A nanobody against bacterial uracil-DNA glycosylase

The most distinctive residue of this site on bacterial uracil-DNA glycosylase is a leucine, presented on a loop between a proline and a serine. The binder was a 118-residue nanobody. All structures and changes in binding described here came from computation, not experiment.

Target sequence: MSNVAAQQTLSFEPAPLNDAHLTQWPPLLAGLDEHWAKMVRGFFASSAGGELNAKLENILAAGHVVYPPDPLLALRLTPLQDVRVVILGQDPYHGPGQAQGLAFSVAPGVRVPPSLRNIFKELARSLAVPIPAQGSLEHWAKQGVLLLNACLTVEAGQPGSHARLGWETLTDAMVKAVAQRKRPAVFMLWGAHAQAKKMLIDAADPEQIHLVLQANHPSPLSAMRPPVPFIGCGHFVQADQFLKKNGGKPIEW

Starting nanobody: QVQLQESGGGLVQAGGSLRLSCAASGYTLSTLEMGWYRQAPGKEREFVAAILLYGTTLYADSVKGRFTISRDNAKNTVYLQMNSLKPEDTAVYYCAAVPLDDPVDMYWGQGTQVTVSS

This is the structural model for those sequences.
């Protein structure tokens, strides 16, 4: 007798849906646009990238749970030449089922985290639209919004745990690559960590063709604070206006 | 559920110091953004200090240079070191926590009274 009760006792699905995590490293680069793929291969071939790969392989082999399941998702969804807006995060969400590989974004059905609720509050306020009901930002990424964390992996329950693996060597190069293009883009720098990248962006853009927007971090602990509150900052309106001025259509946020 | 318990309040002379503590339970402290707010009689609760997830600290202009927020993850406790206290610092001080995987924006402690006499 092997009915439904026997199936449950046989544990056919040992992991719950909210336990999606990184299962293998190094990643396959199939499907990345050629510019991103070249940069990622060059990084993995470098001393820093080689050390990062070895550390991640060891972490996974030791049985640690690492998020997101796809650390390169932002690059898969937003080719370098298609980038119109860059939004920088610090590292992935560390809770089960939250991180997808896009800064601030959570999968459909996952509760919208506090910082993303404030992002949606400012979006709705400034564009006079309803507050979004779901926390997935994949549709932003598919329209040229690069949702890039500075650090692309995290150990479950341990925010910032991979901050020193060397990810910023790669992700800084990606920010620089966008800034070096002749096609104008918008950079939204929320909070001190993201704003520290302004020097890198400015050095890569001596003609200052990009729009660089700065505000406090959207966290409930900082979003209303001076000097530049996130709530009321108007970044989405300014980005849409800049894109229109430069011949692009607005983003459907 | 985050539960927060403040301690360390009391009466102090102007120019003196106090150290407030906030013990957290129900979450690991290192996964929380933590803050201190205060409320004087007849006033709205106002921001004092915060320590964000990755260690960035924020201070209200009125306390900058005098107050220091810190955390001790081993004791699951956040601190507010208050130096050069002034009578206008008199308030109930509340600990606040923001868990990044919870629908609630902030959890609050019960508060601890700080009274600064001139």

Numbering runs sequentially along each chain, without an antibody scheme. That leucine, the target's Leu221, was initially surrounded by the nanobody's Tyr37, Ala50, Leu52, Val98 and Met106. On one side, the nanobody's CDR2 loop reached the target's Asp91 and Pro159; on another, CDR3 met the target's Arg117. Each step was built on, and compared with, the best design so far.

The first step changed the nanobody's Ser30 to Thr and Tyr54 to Lys, and was predicted to be very damaging. Ser30 had only grazed the target's Pro159, whereas Tyr54 had lain against the target's Gln90, Asp91, Pro159 and Gly160, hydrogen-bonding to Asp91. The variant had no reliable docking. Losing the ring seemed the likelier cause, though the substitutions were not separated.

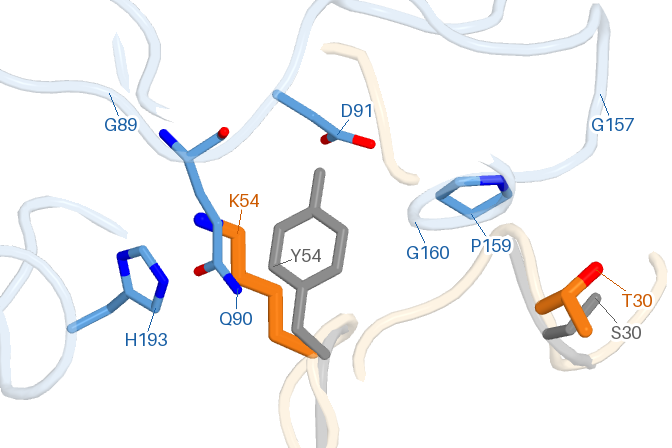
Tyr54 to Lys and Ser30 to Thr, overlaid on the earlier pose near Asp91 and Pro159, with old side chains gray, new ones orange and target residues blue. Here and below, any dashes link polar atoms that lie close in one sampled model; the text follows the consensus of the predictions, so the two can differ.

Asp101 to Gly in CDR3 was expected to hurt badly. The aspartate had only brushed the target's Gln98 and Arg111, yet no dependable pose remained. Such faint contacts did not explain the loss; perhaps glycine loosened the loop.

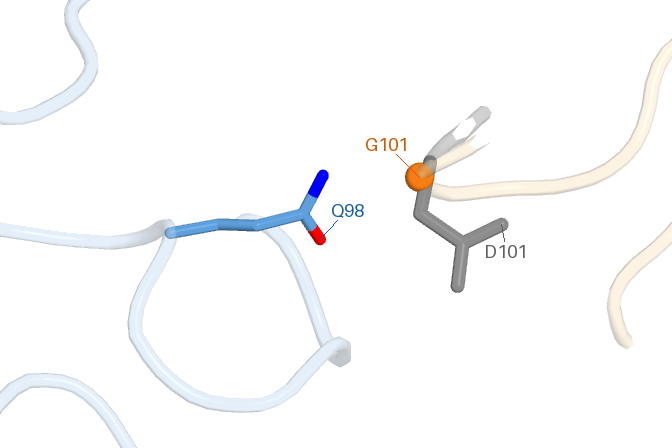
Asp101 to Gly, overlaid on the earlier pose beside the target's Gln98.

Changing the nanobody's Gly35 to Val was predicted to be severely damaging. The glycine had sat just within reach of the target's Leu221, and the variant found no convincing pose. A branched side chain probably took space the leucine needed.

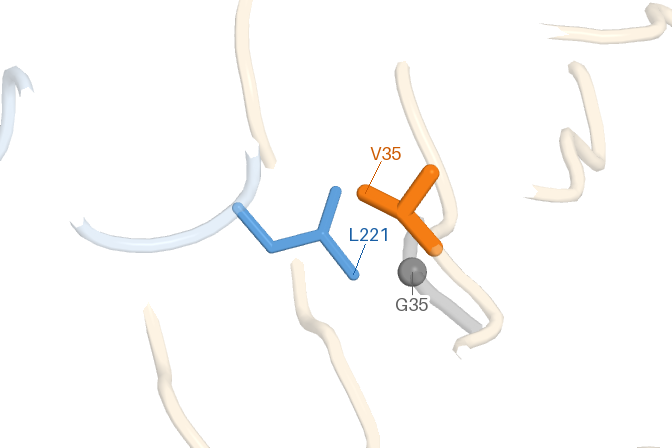
Gly35 to Val, with the target's Leu221.

Gly35 to Trp with Tyr54 to Leu was expected to hurt greatly. Again the complex could not be placed with confidence. Tryptophan could have crowded the target's Leu221, while leucine could not supply tyrosine's hydrogen bond to the target's Asp91.

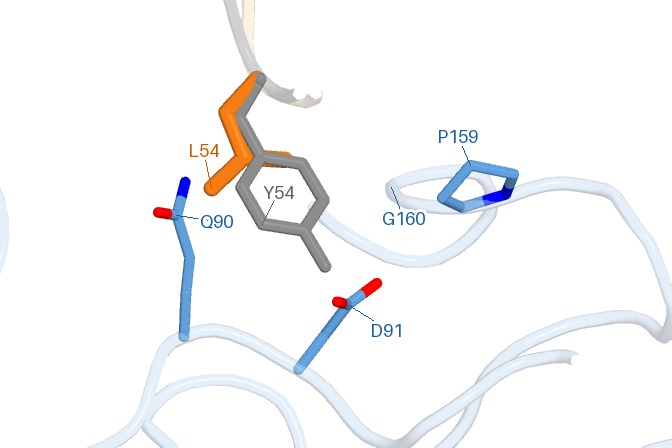
Tyr54 to Leu, overlaid on the earlier pose by the target's Gln90, Asp91, Pro159 and Gly160.

Leu58 to Phe in CDR2, together with Leu100 to Gln in CDR3, was predicted to be advantageous, and both were carried forward. Leu58 had rested on the target's Ser222; the broader ring also reached Asn216 and Arg225. Gln100 kept leucine's contact with the target's His94 and added a backbone hydrogen bond to the target's Gln98. The nanobody's Leu52 also gained contact with the target's Ser219. Either substitution could have supplied the benefit.

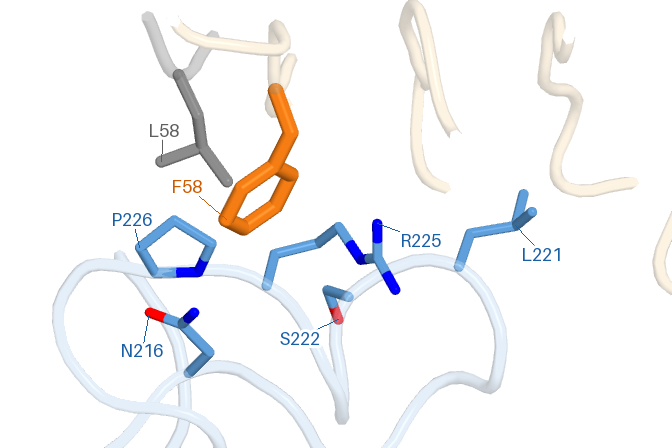
Leu58 to Phe, near the target's Asn216, Ser222 and Arg225.

Val104 to Leu in CDR3 was predicted to be tolerated, with no clear gain, and was not kept. Valine had skimmed the target's Arg117, and leucine skimmed Pro114 as well, apparently too lightly to matter.

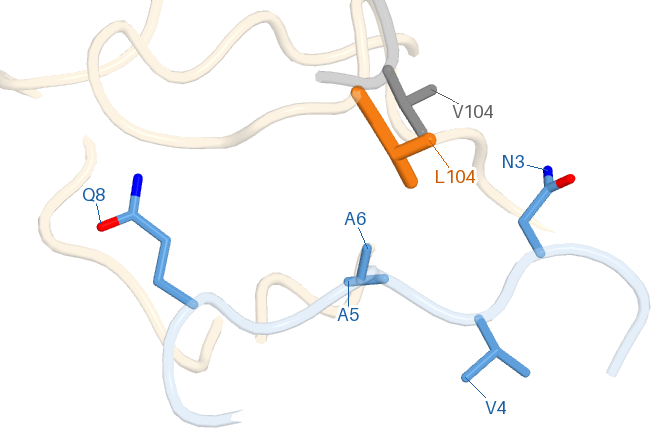
Val104 to Leu, with the target's Asn3, Val4, Ala5, Ala6 and Gln8.

Returning Phe58 to Leu alongside Val104 to Leu was expected to make little difference, and neither was retained. Position 58 fell back to the target's Ser222 alone, the nanobody's Leu52 lost the target's Ser219, and Leu104 remained peripheral. This suggested that the earlier gain owed something to Gln100, although that substitution was never tried alone.

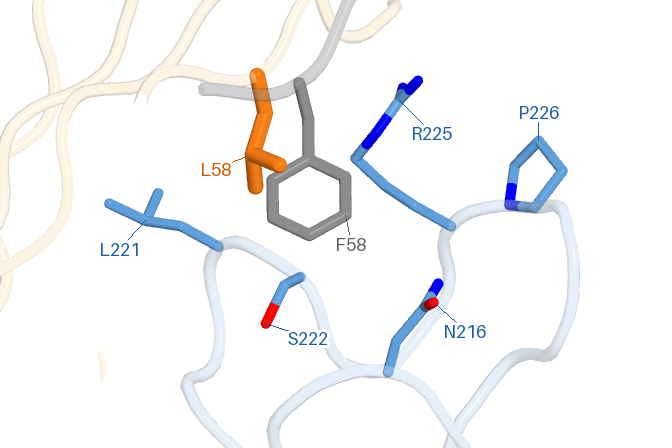
Phe58 to Leu, near the target's Asn216, Ser222 and Arg225.

The next step, Gly35 to Tyr with Tyr54 to Gly, was predicted to be highly damaging. No trustworthy pose emerged. It put bulk beside the target's Leu221 while removing the side chain that bonded to the target's Asp91, and either might have been enough.

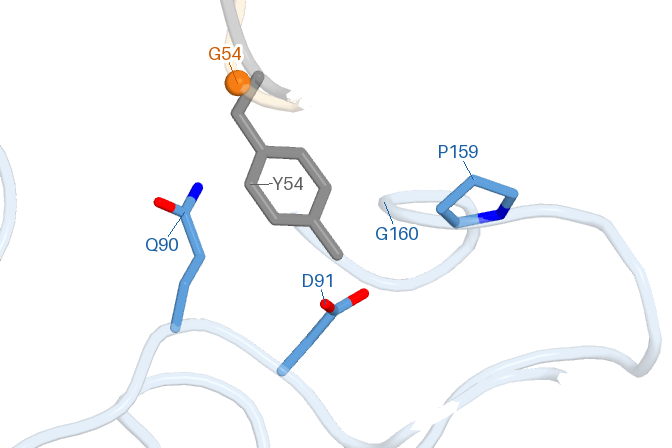
Tyr54 to Gly, overlaid on the earlier pose by the target's Gln90, Asp91, Pro159 and Gly160.

Thr28 to Ala in CDR1 was expected to help, and it joined the best design so far. Neither residue touched the target consistently, so the contacts offered no explanation.

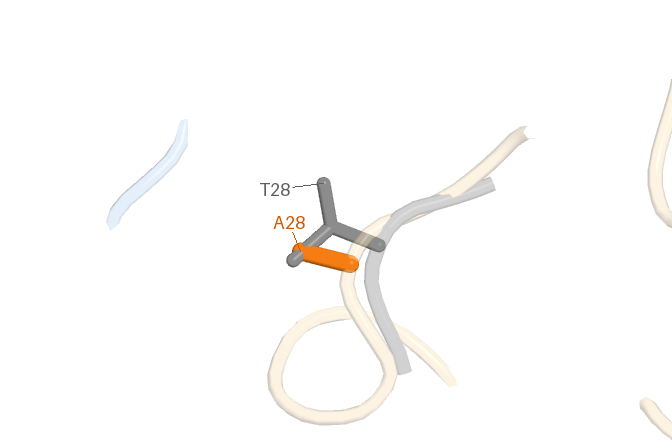
Thr28 to Ala, with no target residue close enough to be drawn.

For Asp105 to Leu in CDR3, the prediction was heavy damage. Aspartate had formed a salt bridge with the target's Arg117. Leucine lay against the target's Pro114, Arg117 and Pro220, but this nonpolar contact apparently could not make up for the lost charge pairing.

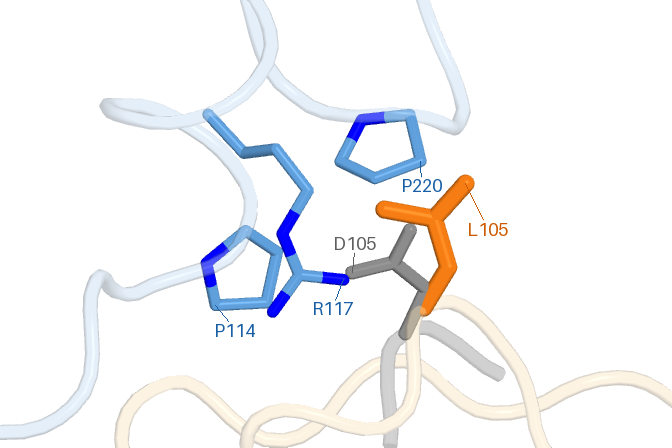
Asp105 to Leu, among the target's Pro114, Arg117 and Pro220.

Tyr54 to Phe with Phe58 to Trp was expected to hurt considerably. Phe54 preserved the ring's packing but, lacking a hydroxyl, lost the hydrogen bond to the target's Asp91. Trp58 held the target's Asn216 and Ser222 but lost Arg225, and the nanobody's Leu52 left the target's Ser219. Since giving up Phe58 had been tolerated before, the hydroxyl was a reasonable suspect, though tryptophan's bulk could also have been responsible.

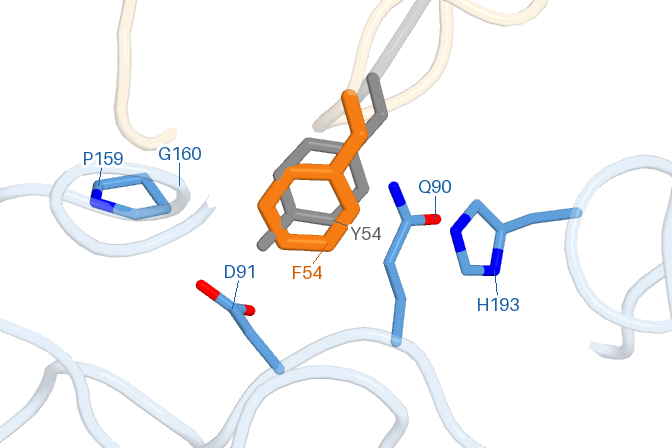
Tyr54 to Phe, by the target's Gln90, Asp91, Pro159 and Gly160.

Leu53 to Phe and Phe58 to Arg, both in CDR2, were together predicted to be very damaging. Phe53 added the target's His94 to its Pro159 contact. Arg58 abandoned the target's Asn216, Ser222 and Arg225, perhaps repelled by the latter, and only grazed Gly191 and Ala192. The nanobody's Leu52 lost the target's His217 and Ser219, and a new backbone hydrogen bond between the nanobody's Asp102 and the target's Arg117 did not compensate.

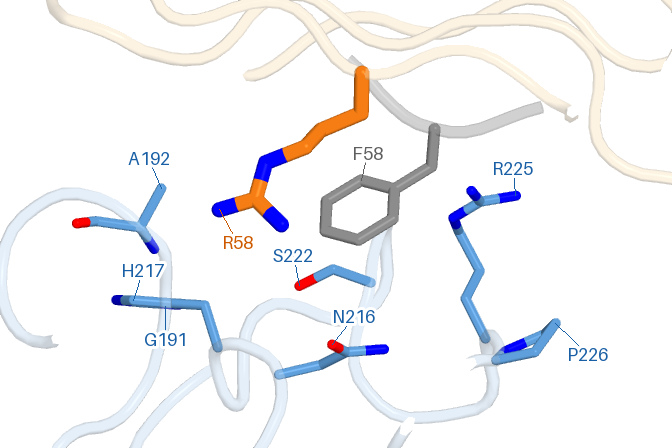
Phe58 to Arg, with the target's Gly191, Ala192, Asn216, Ser222 and Arg225.

Pro103 to Gly in CDR3 was predicted to be advantageous and was carried forward. Glycine gave up proline's packing against the target's Arg111 but kept the backbone hydrogen bond to Arg117. Freed of the proline ring, the loop may have settled more comfortably.

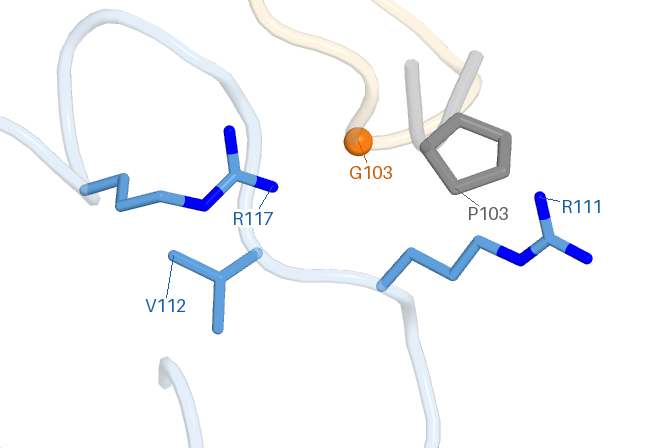
Pro103 to Gly, near the target's Arg111, Val112 and Arg117.

Changing the nanobody's Val98 to Gln was expected to hurt sharply. Valine had nestled against the target's Pro114, Pro220 and Leu221; glutamine kept only the prolines. The nanobody's Tyr37 and Ala50 also lost Leu221, and its Gln100 lost the target's His94. A longer, polar side chain seemed to disrupt the whole hydrophobic cluster.

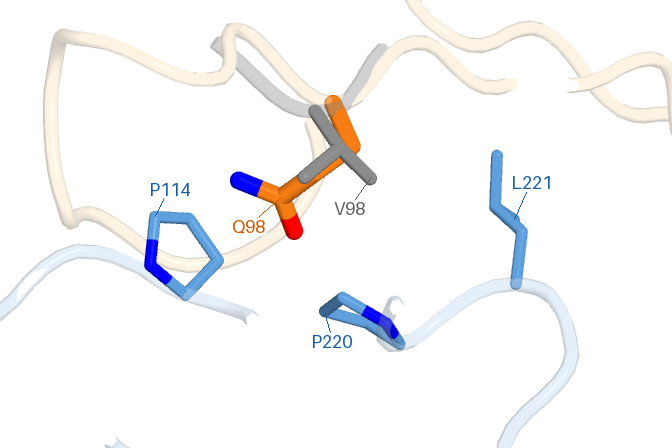
Val98 to Gln, facing the target's Pro114, Pro220 and Leu221.

Gly103 to Asp was predicted to be tolerated but no better, so glycine stayed. Aspartate restored contact with the target's Arg111 and retained the backbone bond to Arg117. The earlier benefit therefore probably came from removing proline more than from anything peculiar to glycine.

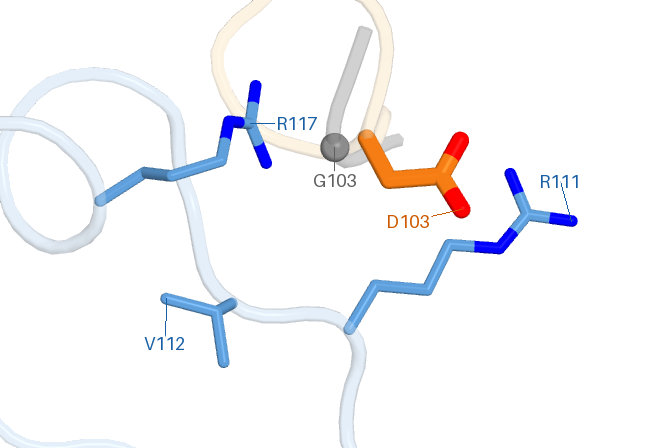
Gly103 to Asp, near the target's Arg111, Val112 and Arg117.

Leu53 to Phe, this time alone, was predicted to be strongly damaging. The ring again reached beyond the target's Pro159 to His94, while the nanobody's Gln100 lost its own contact with that histidine, as though displaced. This substitution could thus account for the earlier loss without any contribution from Arg58.

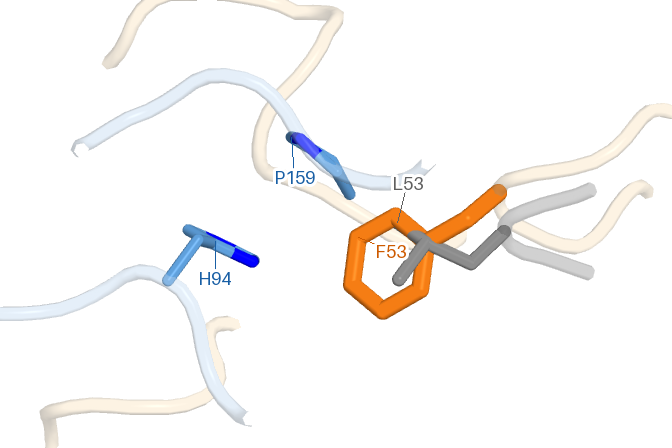
Leu53 to Phe, with the target's His94 and Pro159.

Asp102 to Glu in CDR3 was expected neither to help nor to hurt, and was left behind. It preserved the charge and exchanged a glancing contact with the target's Arg111 for equally faint ones with Val112, Pro113 and Pro114.

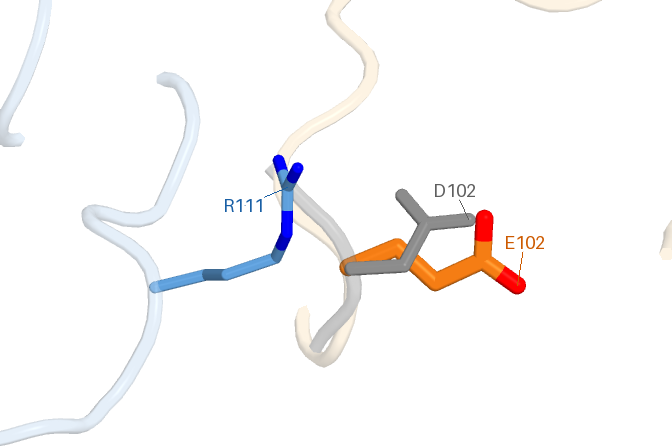
Asp102 to Glu, beside the target's Arg111.

The best design overall combined Thr28 to Ala, Leu58 to Phe, Leu100 to Gln and Pro103 to Gly. It was predicted to be far better than the start, with a confidently modelled interface.

Final nanobody: QVQLQESGGGLVQAGGSLRLSCAASGYALSTLEMGWYRQAPGKEREFVAAILLYGTTFYADSVKGRFTISRDNAKNTVYLQMNSLKPEDTAVYYCAAVPQDDGVDMYWGQGTQVTVSS

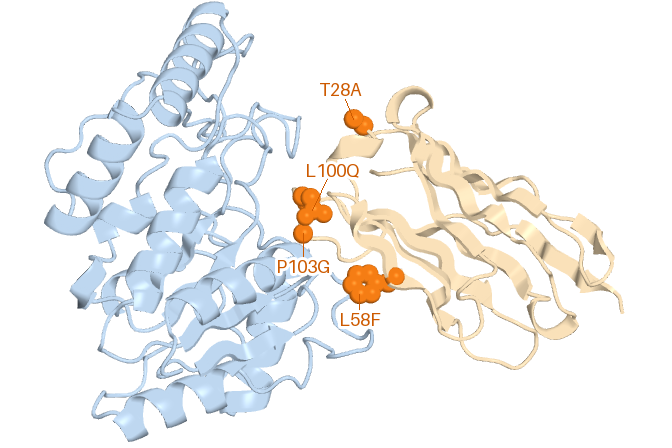
The final complex, with the target pale blue, the nanobody pale orange and side chains that differ from the start as orange spheres.

The predictions favored a hydrophobic cradle for the target's Leu221, made from the nanobody's Tyr37, Ala50, Val98 and Met106, with glycine at 35 leaving room. Around it, they favored an acid at 105 for the target's Arg117, leucine at 53 against the target's Pro159, and tyrosine at 54 for the target's Asp91, although position 54 was never varied alone. They also favored Gln100 paired with Phe58, with leucine acceptable at 58, along with alanine at 28 and glycine or aspartate at 103. Positions 102 and 104 accepted conservative substitutions. The things to avoid were bulk at 35, an aromatic ring at 53, a long polar side chain at 98, glycine at 101, and trading the salt bridge at 105 for nonpolar contact.